Side-chain substitutions in a nanobody modelled against a PRC-barrel protein

The target is a PRC-barrel domain-containing protein from unclassified Spirochaetota, or possibly one domain of it.

Target sequence: MADFTFNGKILKNRTGQKMGEIDRTFIRAWNSSKLGEIDRKSIRNAQSKKVAEFDGKVVKDDLGNKLAAIQDIQKLIEGPTGMPLVAMWYFFVRK

Starting nanobody, numbered sequentially along the chain: QVQLVESGGGLVQAGGSLRLSCAASGYTISTLAVGWFRQAPGKEREGVAAMRISDGLTLYADSVKGRFTISRDKGKNTVYLQMDSLKPEDTATYYCAASQYLGFAEGDTQWGQGTQVTVSS

Structure prediction before any mutation:
């Protein structure tokens, strides 16, 4: 059983509590505050600076260091795969 | 578990400044985010500012952007909220929070007892 669920818009923890959401390309937390955004294959912070990218298999930081493989993210978060899932992991689950 | 002790609240005139402190004892390896929430009478608790410890990623409520700054003293396990240009609308009990995740879900989060901030017009 995954520790988190993502329905394509809202990320929830194991007890069903909302942790965050995606609004089009914007990643938002409580109070609808913007944490960042998706720009094609890039993840950007609230100042539009690239902080990560995802090539379909691997998430890397802005220096090219591997952060995660998509399979490892999929073990943590159940839901539709793609850039939104990676962004939910990056902002809310990543240690 | 982590214990959180807030300080620095008080009464201040509009336009003034306060700095809140949150001393944390025993941050565990599972504590990944710290933050400040507030609750005014008759309202739900709302997030004000948060920081992910590993990389310093910050988040602010739109109502406080440009006026409030979250920061951390890595050596003292202390989190600060610098509050500038205070308005009467900022009057609330302010709570320090430590959470396993940046989403601050209830089951993942430990709370302090709160400190009162009152901004007079």
């Amino acid at each position: 059983m995954a520790d988190f669920t993502f329905n394509g818009k809202i990320l929830k923890n194991r007890t069903g509590q909302k942790m965050g959401e995606i609004d089009r390309t914007f990643i938002r937390a409580w109070n609808s505050s913007k944490l960042g955004e998706i720009d094609r294959k890039s993840i950007r912070n609230a100042q539009s600076k690239k902080v990560a990218e995802f090539d379909g298999k691997v998430v890397k930081d802005d220096l090219g260091n591997k952060l995660a493989a998509i399979q490892d993210i999929q073990k943590l978060i159940e839901g539709p795969t793609g850039m939104p899932l990676v962004a939910m992991w990056y902002f809310f689950v990543r240690k | 578990q982590v214990q959180l002790v807030e300080s620095g609240g008080g009464l201040v005139q509009a336009g003034g400044s306060l700095r809140l402190s949150c001393a944390a004892s025993g941050y565990t390896i599972s504590t990944l985010a710290v933050g400040w929430f507030r609750q005014a009478p008759g309202k739900e608790r709302e997030g004000v500012a948060a920081m992910r410890i590993s990389d310093g990623l910050t988040l602010y409520a739109d109502s406080v952007k440009g006026r409030f700054t979250i920061s951390r003293d890595k050596g003292k396990n202390t989190v600060y909220l610098q509050m500038d240009s205070l308005k009467p609308e900022d009057t609330a009990t302010y709570y320090c929070a430590a959470s396993q995740y940046l989403g601050f879900a209830e089951g993942d989060t430990q709370w302090g007892q709160g400190t009162q901030v009152t901004v007079s017009s």

All structures and judgements of binding given here come from prediction, and none has been measured.

The first candidate carries Thr28→Ser in CDR1 and is a better predicted binder than the starting design. Neither residue holds a steady contact with the target, so any effect is presumably indirect. Elsewhere, the target's terminal Lys95 changes partners, leaving binder Leu32 to rest against Tyr101 and hydrogen-bond with Gln100. Binder Arg52 also gains a hydrogen bond to the backbone of target Arg94. The candidate becomes the current lead.

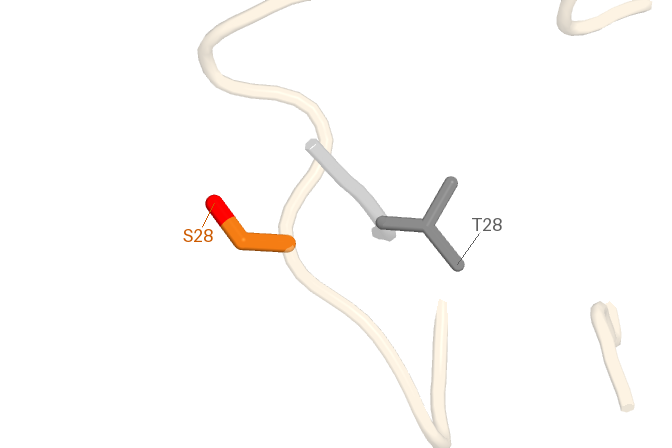
Thr28→Ser, with the old binder laid onto the new pose, the old side chain gray and the new one orange; target residues, blue in the close-ups, are too distant to appear here. The close-ups each come from a single predicted structure, whose polar contacts are dashed; the text follows the consensus of the predictions, so the two can differ.

With Ala50→Phe in CDR2, the nanobody is predicted to bind worse. Both side chains lie against target Trp30, but with the ring in place, binder Leu59 loses Trp30, Leu102 loses target Leu35, and Gly107 loses its backbone hydrogen bond to target Gln17. The extra bulk probably displaces neighbouring parts of the interface. Ala50 stays.

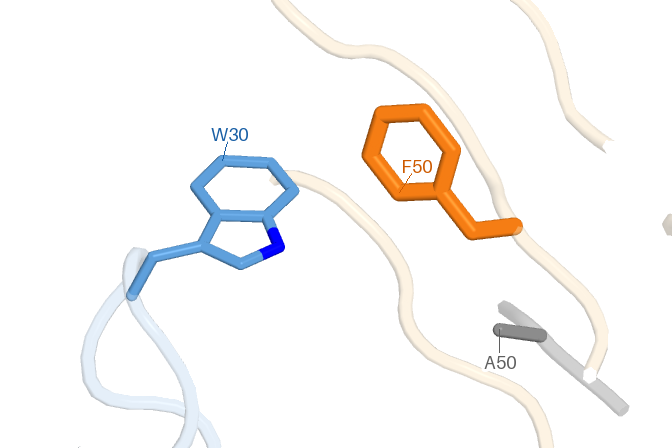
Ala50→Phe beside target Trp30.

Asp55→Glu, also in CDR2, gives a candidate that is far less likely to bind, by the model. The aspartate forms a salt bridge with target Arg94, whereas the glutamate variant cannot be placed on the target with confidence. Since the charge is unchanged, the likely difficulty is geometric: one more methylene group moves the carboxylate and adds flexibility. The lead keeps its aspartate.

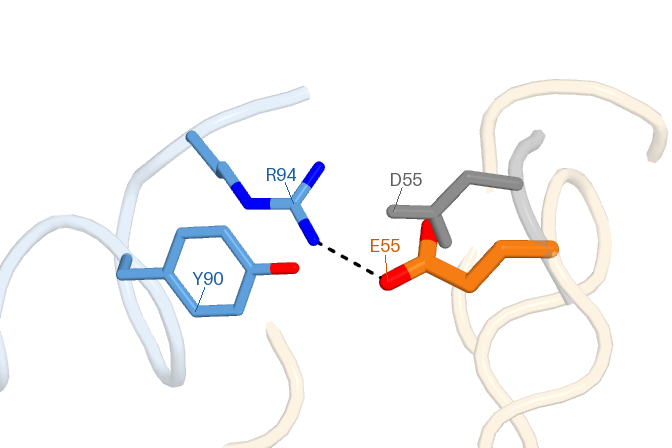
Asp55→Glu with target Tyr90 and Arg94.

In CDR3, Gly103→Asp yields a much poorer predicted binder and is set aside. The glycine only grazes target Met19, Trp30 and Phe92, and no reliable complex emerges once it is replaced. A carboxylate would be costly to bury among these nonpolar residues, and the loop may also need the backbone freedom of glycine.

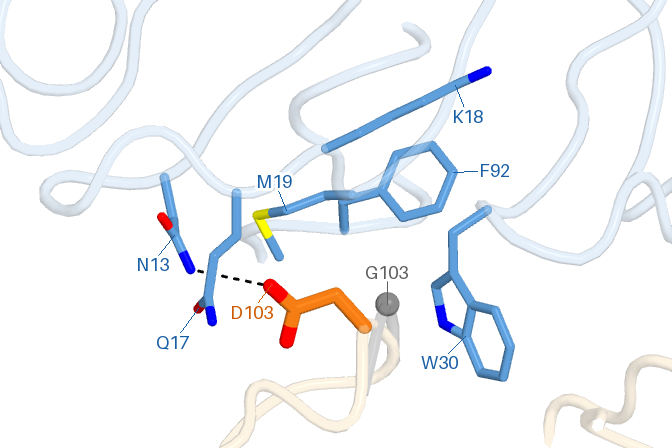
Gly103→Asp among target Asn13, Gln17, Lys18, Met19, Trp30 and Phe92.

The next candidate has Ser54→Val in CDR2 and is predicted to bind worse than the current lead. The serine hydrogen-bonds to the backbone of target Lys95, while valine makes only glancing contact with that residue. Valine has no hydroxyl, and the loss of this polar link plausibly explains the decline. Serine is retained.

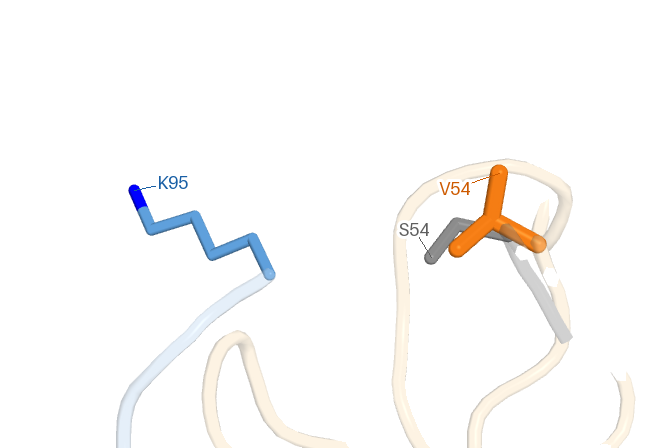
Ser54→Val next to target Lys95.

Tyr101→Val in CDR3 makes binding much less likely, by the model. The tyrosine lies against target Phe4, Met19, Phe92, Val93 and Lys95, bringing together residues far apart in sequence. With valine, the binding mode becomes uncertain. A short, branched side chain probably cannot span this broad, mostly nonpolar surface, and the lead is unchanged.

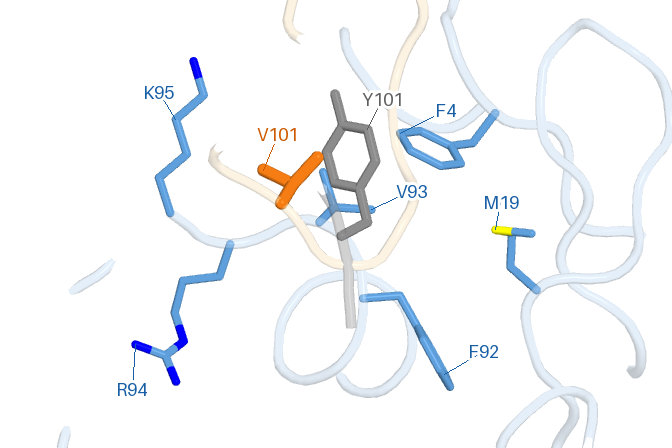
Tyr101→Val with target Phe4, Met19, Phe92, Val93, Arg94 and Lys95.

Leu59→Tyr in CDR2 leaves predicted binding about the same. Leucine contacts target Trp30 and Leu35, and tyrosine keeps both while also reaching Ser33. The position appears to have room for a ring, but the added contact brings no evident benefit, so Leu59 remains.

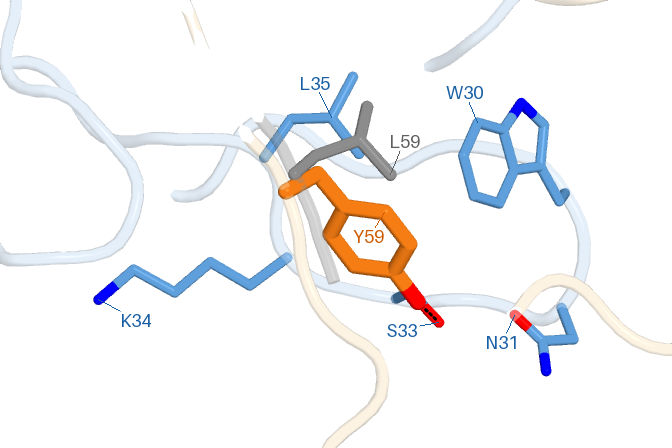
Leu59→Tyr alongside target Trp30, Asn31, Ser33, Lys34 and Leu35.

A candidate with Thr109→Ile in CDR3 is more likely to bind, by the model. Neither side chain engages the target consistently, and the only change at the interface is the loss of the hydrogen bond from binder Gln100 to target Lys95. The contacts do not explain the gain, although they suggest that this bond is dispensable. The current lead now carries Ser28 and Ile109.

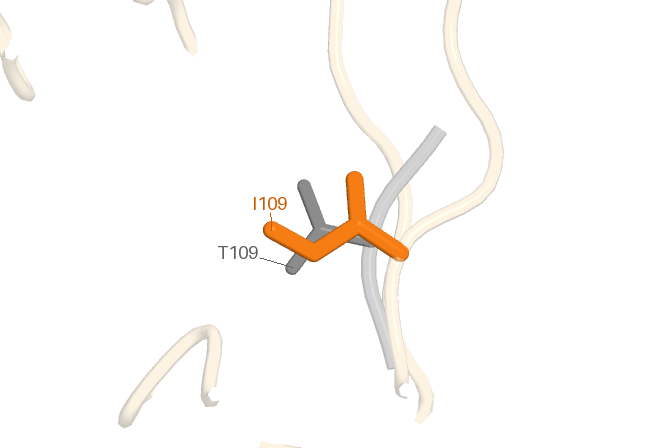
Thr109→Ile, with no target residue near enough to be drawn.

Combining Asp55→Glu with Tyr101→Gly produces a far poorer predicted binder. In the lead, these positions supply the salt bridge to target Arg94 and the ring contacts with target Phe4, Met19, Val93 and Lys95. The double variant finds no dependable position on the target and is dropped. Glycine would be expected to leave the nonpolar patch uncovered, but Glu55 was already very damaging alone, so the share due to Gly101 is unknown.

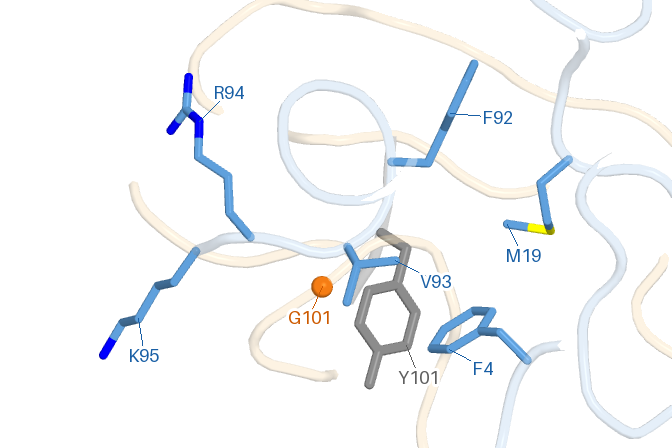
Tyr101→Gly with target Phe4, Met19, Phe92, Val93, Arg94 and Lys95.

The paired CDR3 substitutions Ala105→Arg and Glu106→Arg are predicted to make binding much worse. Ala105 lightly brushes target Asn13, Gln17, Lys18 and Met19, whereas Arg105 settles against Met19. Position 106 stays at the fringe of target Gln17. Further away, binder Ala50 loses target Trp30 and binder Leu57 loses target Leu35. Two long, positive side chains near target Lys18 may disturb the fit through bulk or repulsion, though their effects cannot be separated. Neither is kept.

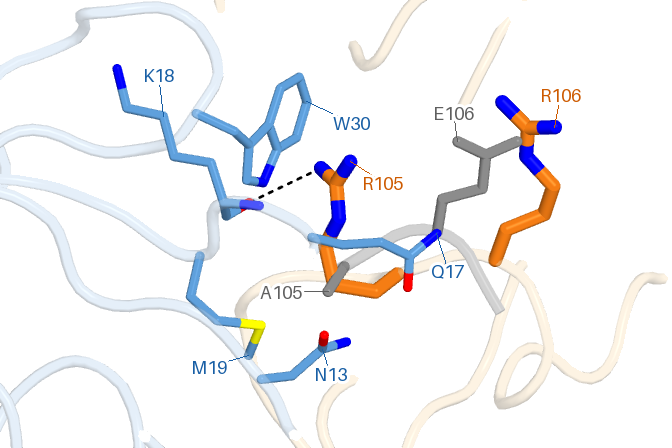
Ala105→Arg and Glu106→Arg near target Asn13, Gln17, Lys18, Met19 and Trp30.

After Gly107→Pro in CDR3, the nanobody is about as likely to bind as before, by the model. The faint contact of glycine with target Gln17 gives way to equally faint contacts with Asn13, Arg14 and Thr15. Binder Glu106 gains a backbone hydrogen bond to target Asn13, and binder Asp108 gains a salt bridge with target Arg14. This stretch of the loop seems able to sit in more than one way without net advantage, and the lead retains glycine.

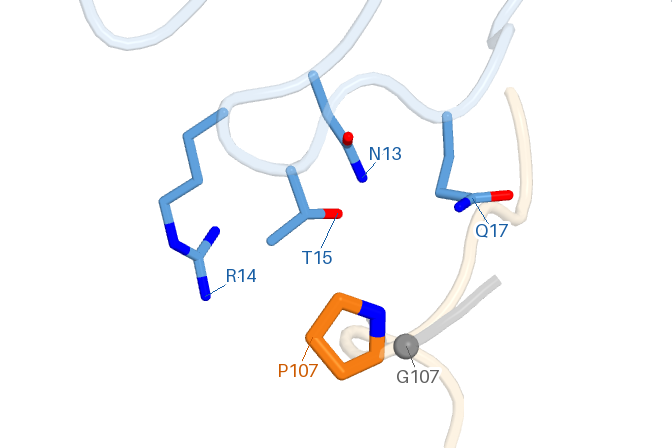
Gly107→Pro with target Asn13, Arg14, Thr15 and Gln17.

Leu59→Thr together with Tyr101→Ile gives a candidate predicted to bind far worse, and the lead stands. Leu59 had covered target Ala29, Trp30 and Leu35, and Tyr101 had covered target Phe4, Met19, Val93 and Lys95. The model offers no trustworthy arrangement for the new pair. Both substitutions reduce nonpolar surface, and either could be responsible, although the result echoes that of valine at 101.

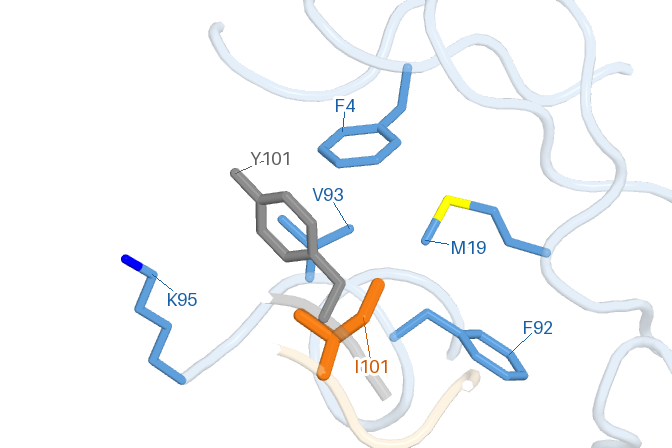
Tyr101→Ile with target Phe4, Met19, Phe92, Val93 and Lys95.

The candidate bearing Gln100→Phe and Tyr101→Phe in CDR3 is a poorer predicted binder. Position 100 remains in marginal contact with target Lys95, and Phe101 meets the same target residues as the tyrosine: Phe4, Met19, Val93 and Lys95. A ring thus seems enough to preserve the binding mode. The contacts do not show whether the decline comes from the missing hydroxyl or the new ring at 100, and neither substitution is adopted.

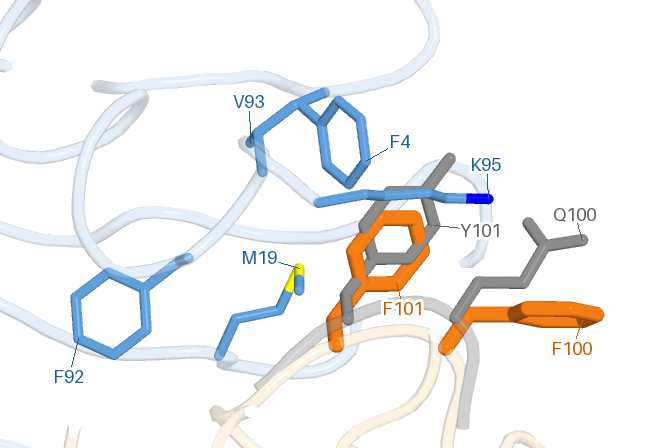
Gln100→Phe and Tyr101→Phe with target Phe4, Met19, Phe92, Val93 and Lys95.

Glu106→Ser in CDR3 makes no appreciable difference to predicted binding. Glutamate skims target Gln17, and serine skims both Gln17 and Asn13. The negative charge appears to contribute little at this edge of the interface, and the current lead stays as it is.

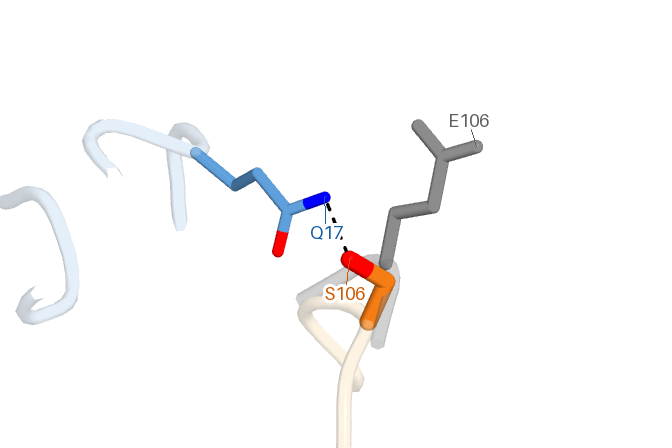
Glu106→Ser beside target Gln17.

With Ala50→Tyr in CDR2, the nanobody is much less likely to bind, by the model. The contact between alanine and target Trp30 gives way to a complex too uncertain to interpret. Together with the phenylalanine result, this suggests that the space beside Trp30 suits a methyl group and is too tight for a ring. Alanine is again retained.

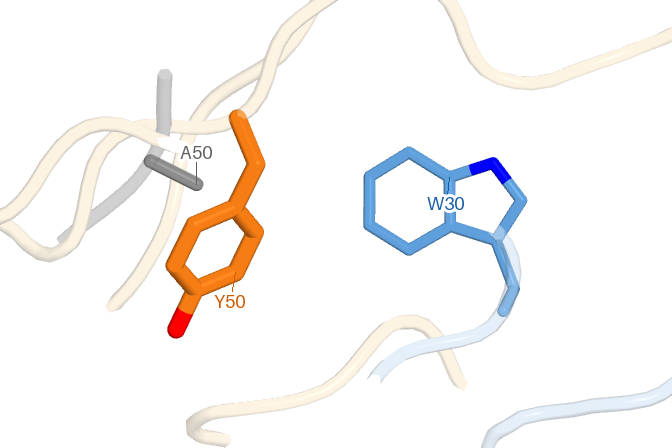
Ala50→Tyr beside target Trp30.

Leu102→Phe combined with Glu106→Ser, both in CDR3, is predicted to bind better. Phe102 keeps the leucine's contact with target Leu35 and adds a backbone-to-backbone hydrogen bond with target Phe92. Ser106 now hydrogen-bonds to target Gln17, and binder Ala105 closes against the same residue. Because Ser106 alone made little difference to the same lead, the gain probably depends on Phe102, either by itself or in concert with the serine. The new bond to Phe92 does not involve the ring, which may instead help to seat the loop. Both substitutions enter the current lead.

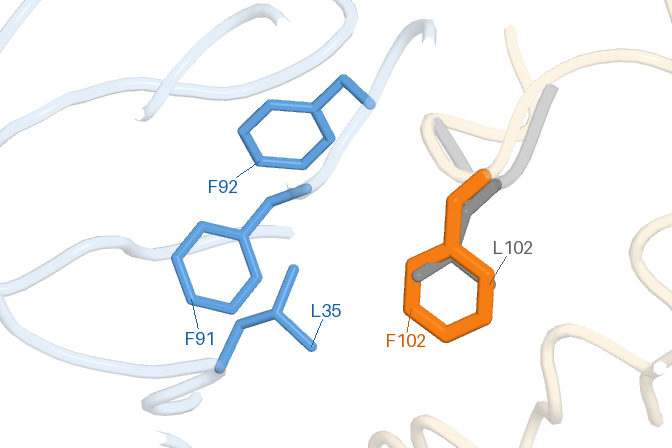
Leu102→Phe with target Leu35, Phe91 and Phe92.

Leu57→Ile in CDR2 gives a poorer predicted binder. Leucine bridges target Leu35, on a strand, and Phe91, on a helix. Isoleucine keeps Phe91 but exchanges Leu35 for Tyr90, while binder Arg52 gains a hydrogen bond to the backbone of target Phe91. The two side chains are isomers, so shape is the likely cause, with branching nearer the backbone costing the reach to Leu35. Leu57 is kept.

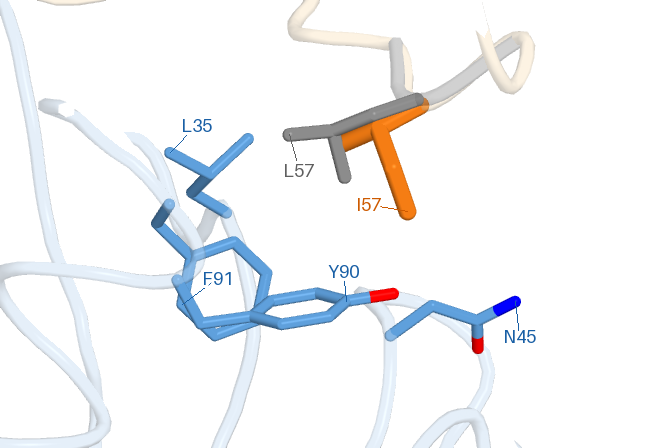
Leu57→Ile with target Leu35, Asn45, Tyr90 and Phe91.

The best design overall therefore carries Thr28→Ser, Leu102→Phe, Glu106→Ser and Thr109→Ile. It is predicted to bind far better than the starting nanobody, and its interface is modelled with confidence.

Final sequence: QVQLVESGGGLVQAGGSLRLSCAASGYSISTLAVGWFRQAPGKEREGVAAMRISDGLTLYADSVKGRFTISRDKGKNTVYLQMDSLKPEDTATYYCAASQYFGFASGDIQWGQGTQVTVSS

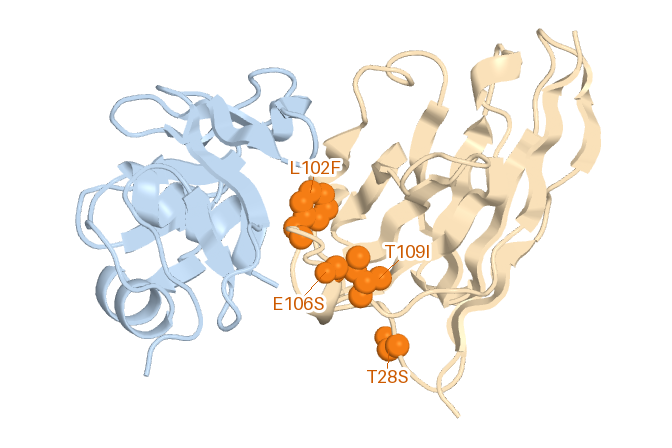
The final complex, with the target pale blue, the binder pale orange and the side chains that differ from the start shown as orange spheres.

Against this target, the predictions favor a nonpolar core with closely fitted side chains. Binder position 101 calls for an aromatic residue, with tyrosine the best supported, over target Phe4, Met19, Val93 and Lys95. Target Trp30 is met by framework Phe37, a small Ala50 and Leu59, where tyrosine is also tolerated. Target Leu35 is covered by Leu57, Leu59 and Phe102, the last favored in combination with Ser106.

Around this core, the modelled interface favors short polar side chains: Asp55 for the salt bridge with target Arg94, Ser54 for the backbone of target Lys95, and Ser106 for target Gln17. Binder Arg52 bonds to the backbone of target Tyr90 and Arg94 despite the like charge nearby, though it was never varied. Ser28 and Ile109 are favored without any steady contact, for reasons that remain unclear.

The predictions argue against rings at 50, valine at 54, a longer acid at 55, isoleucine at 57, small or aliphatic residues at 101, aspartate in place of Gly103, and paired arginines at 105 and 106. Added contacts alone do not ensure better predicted binding, and at the centre of this interface even a conservative change of length or branching can be costly.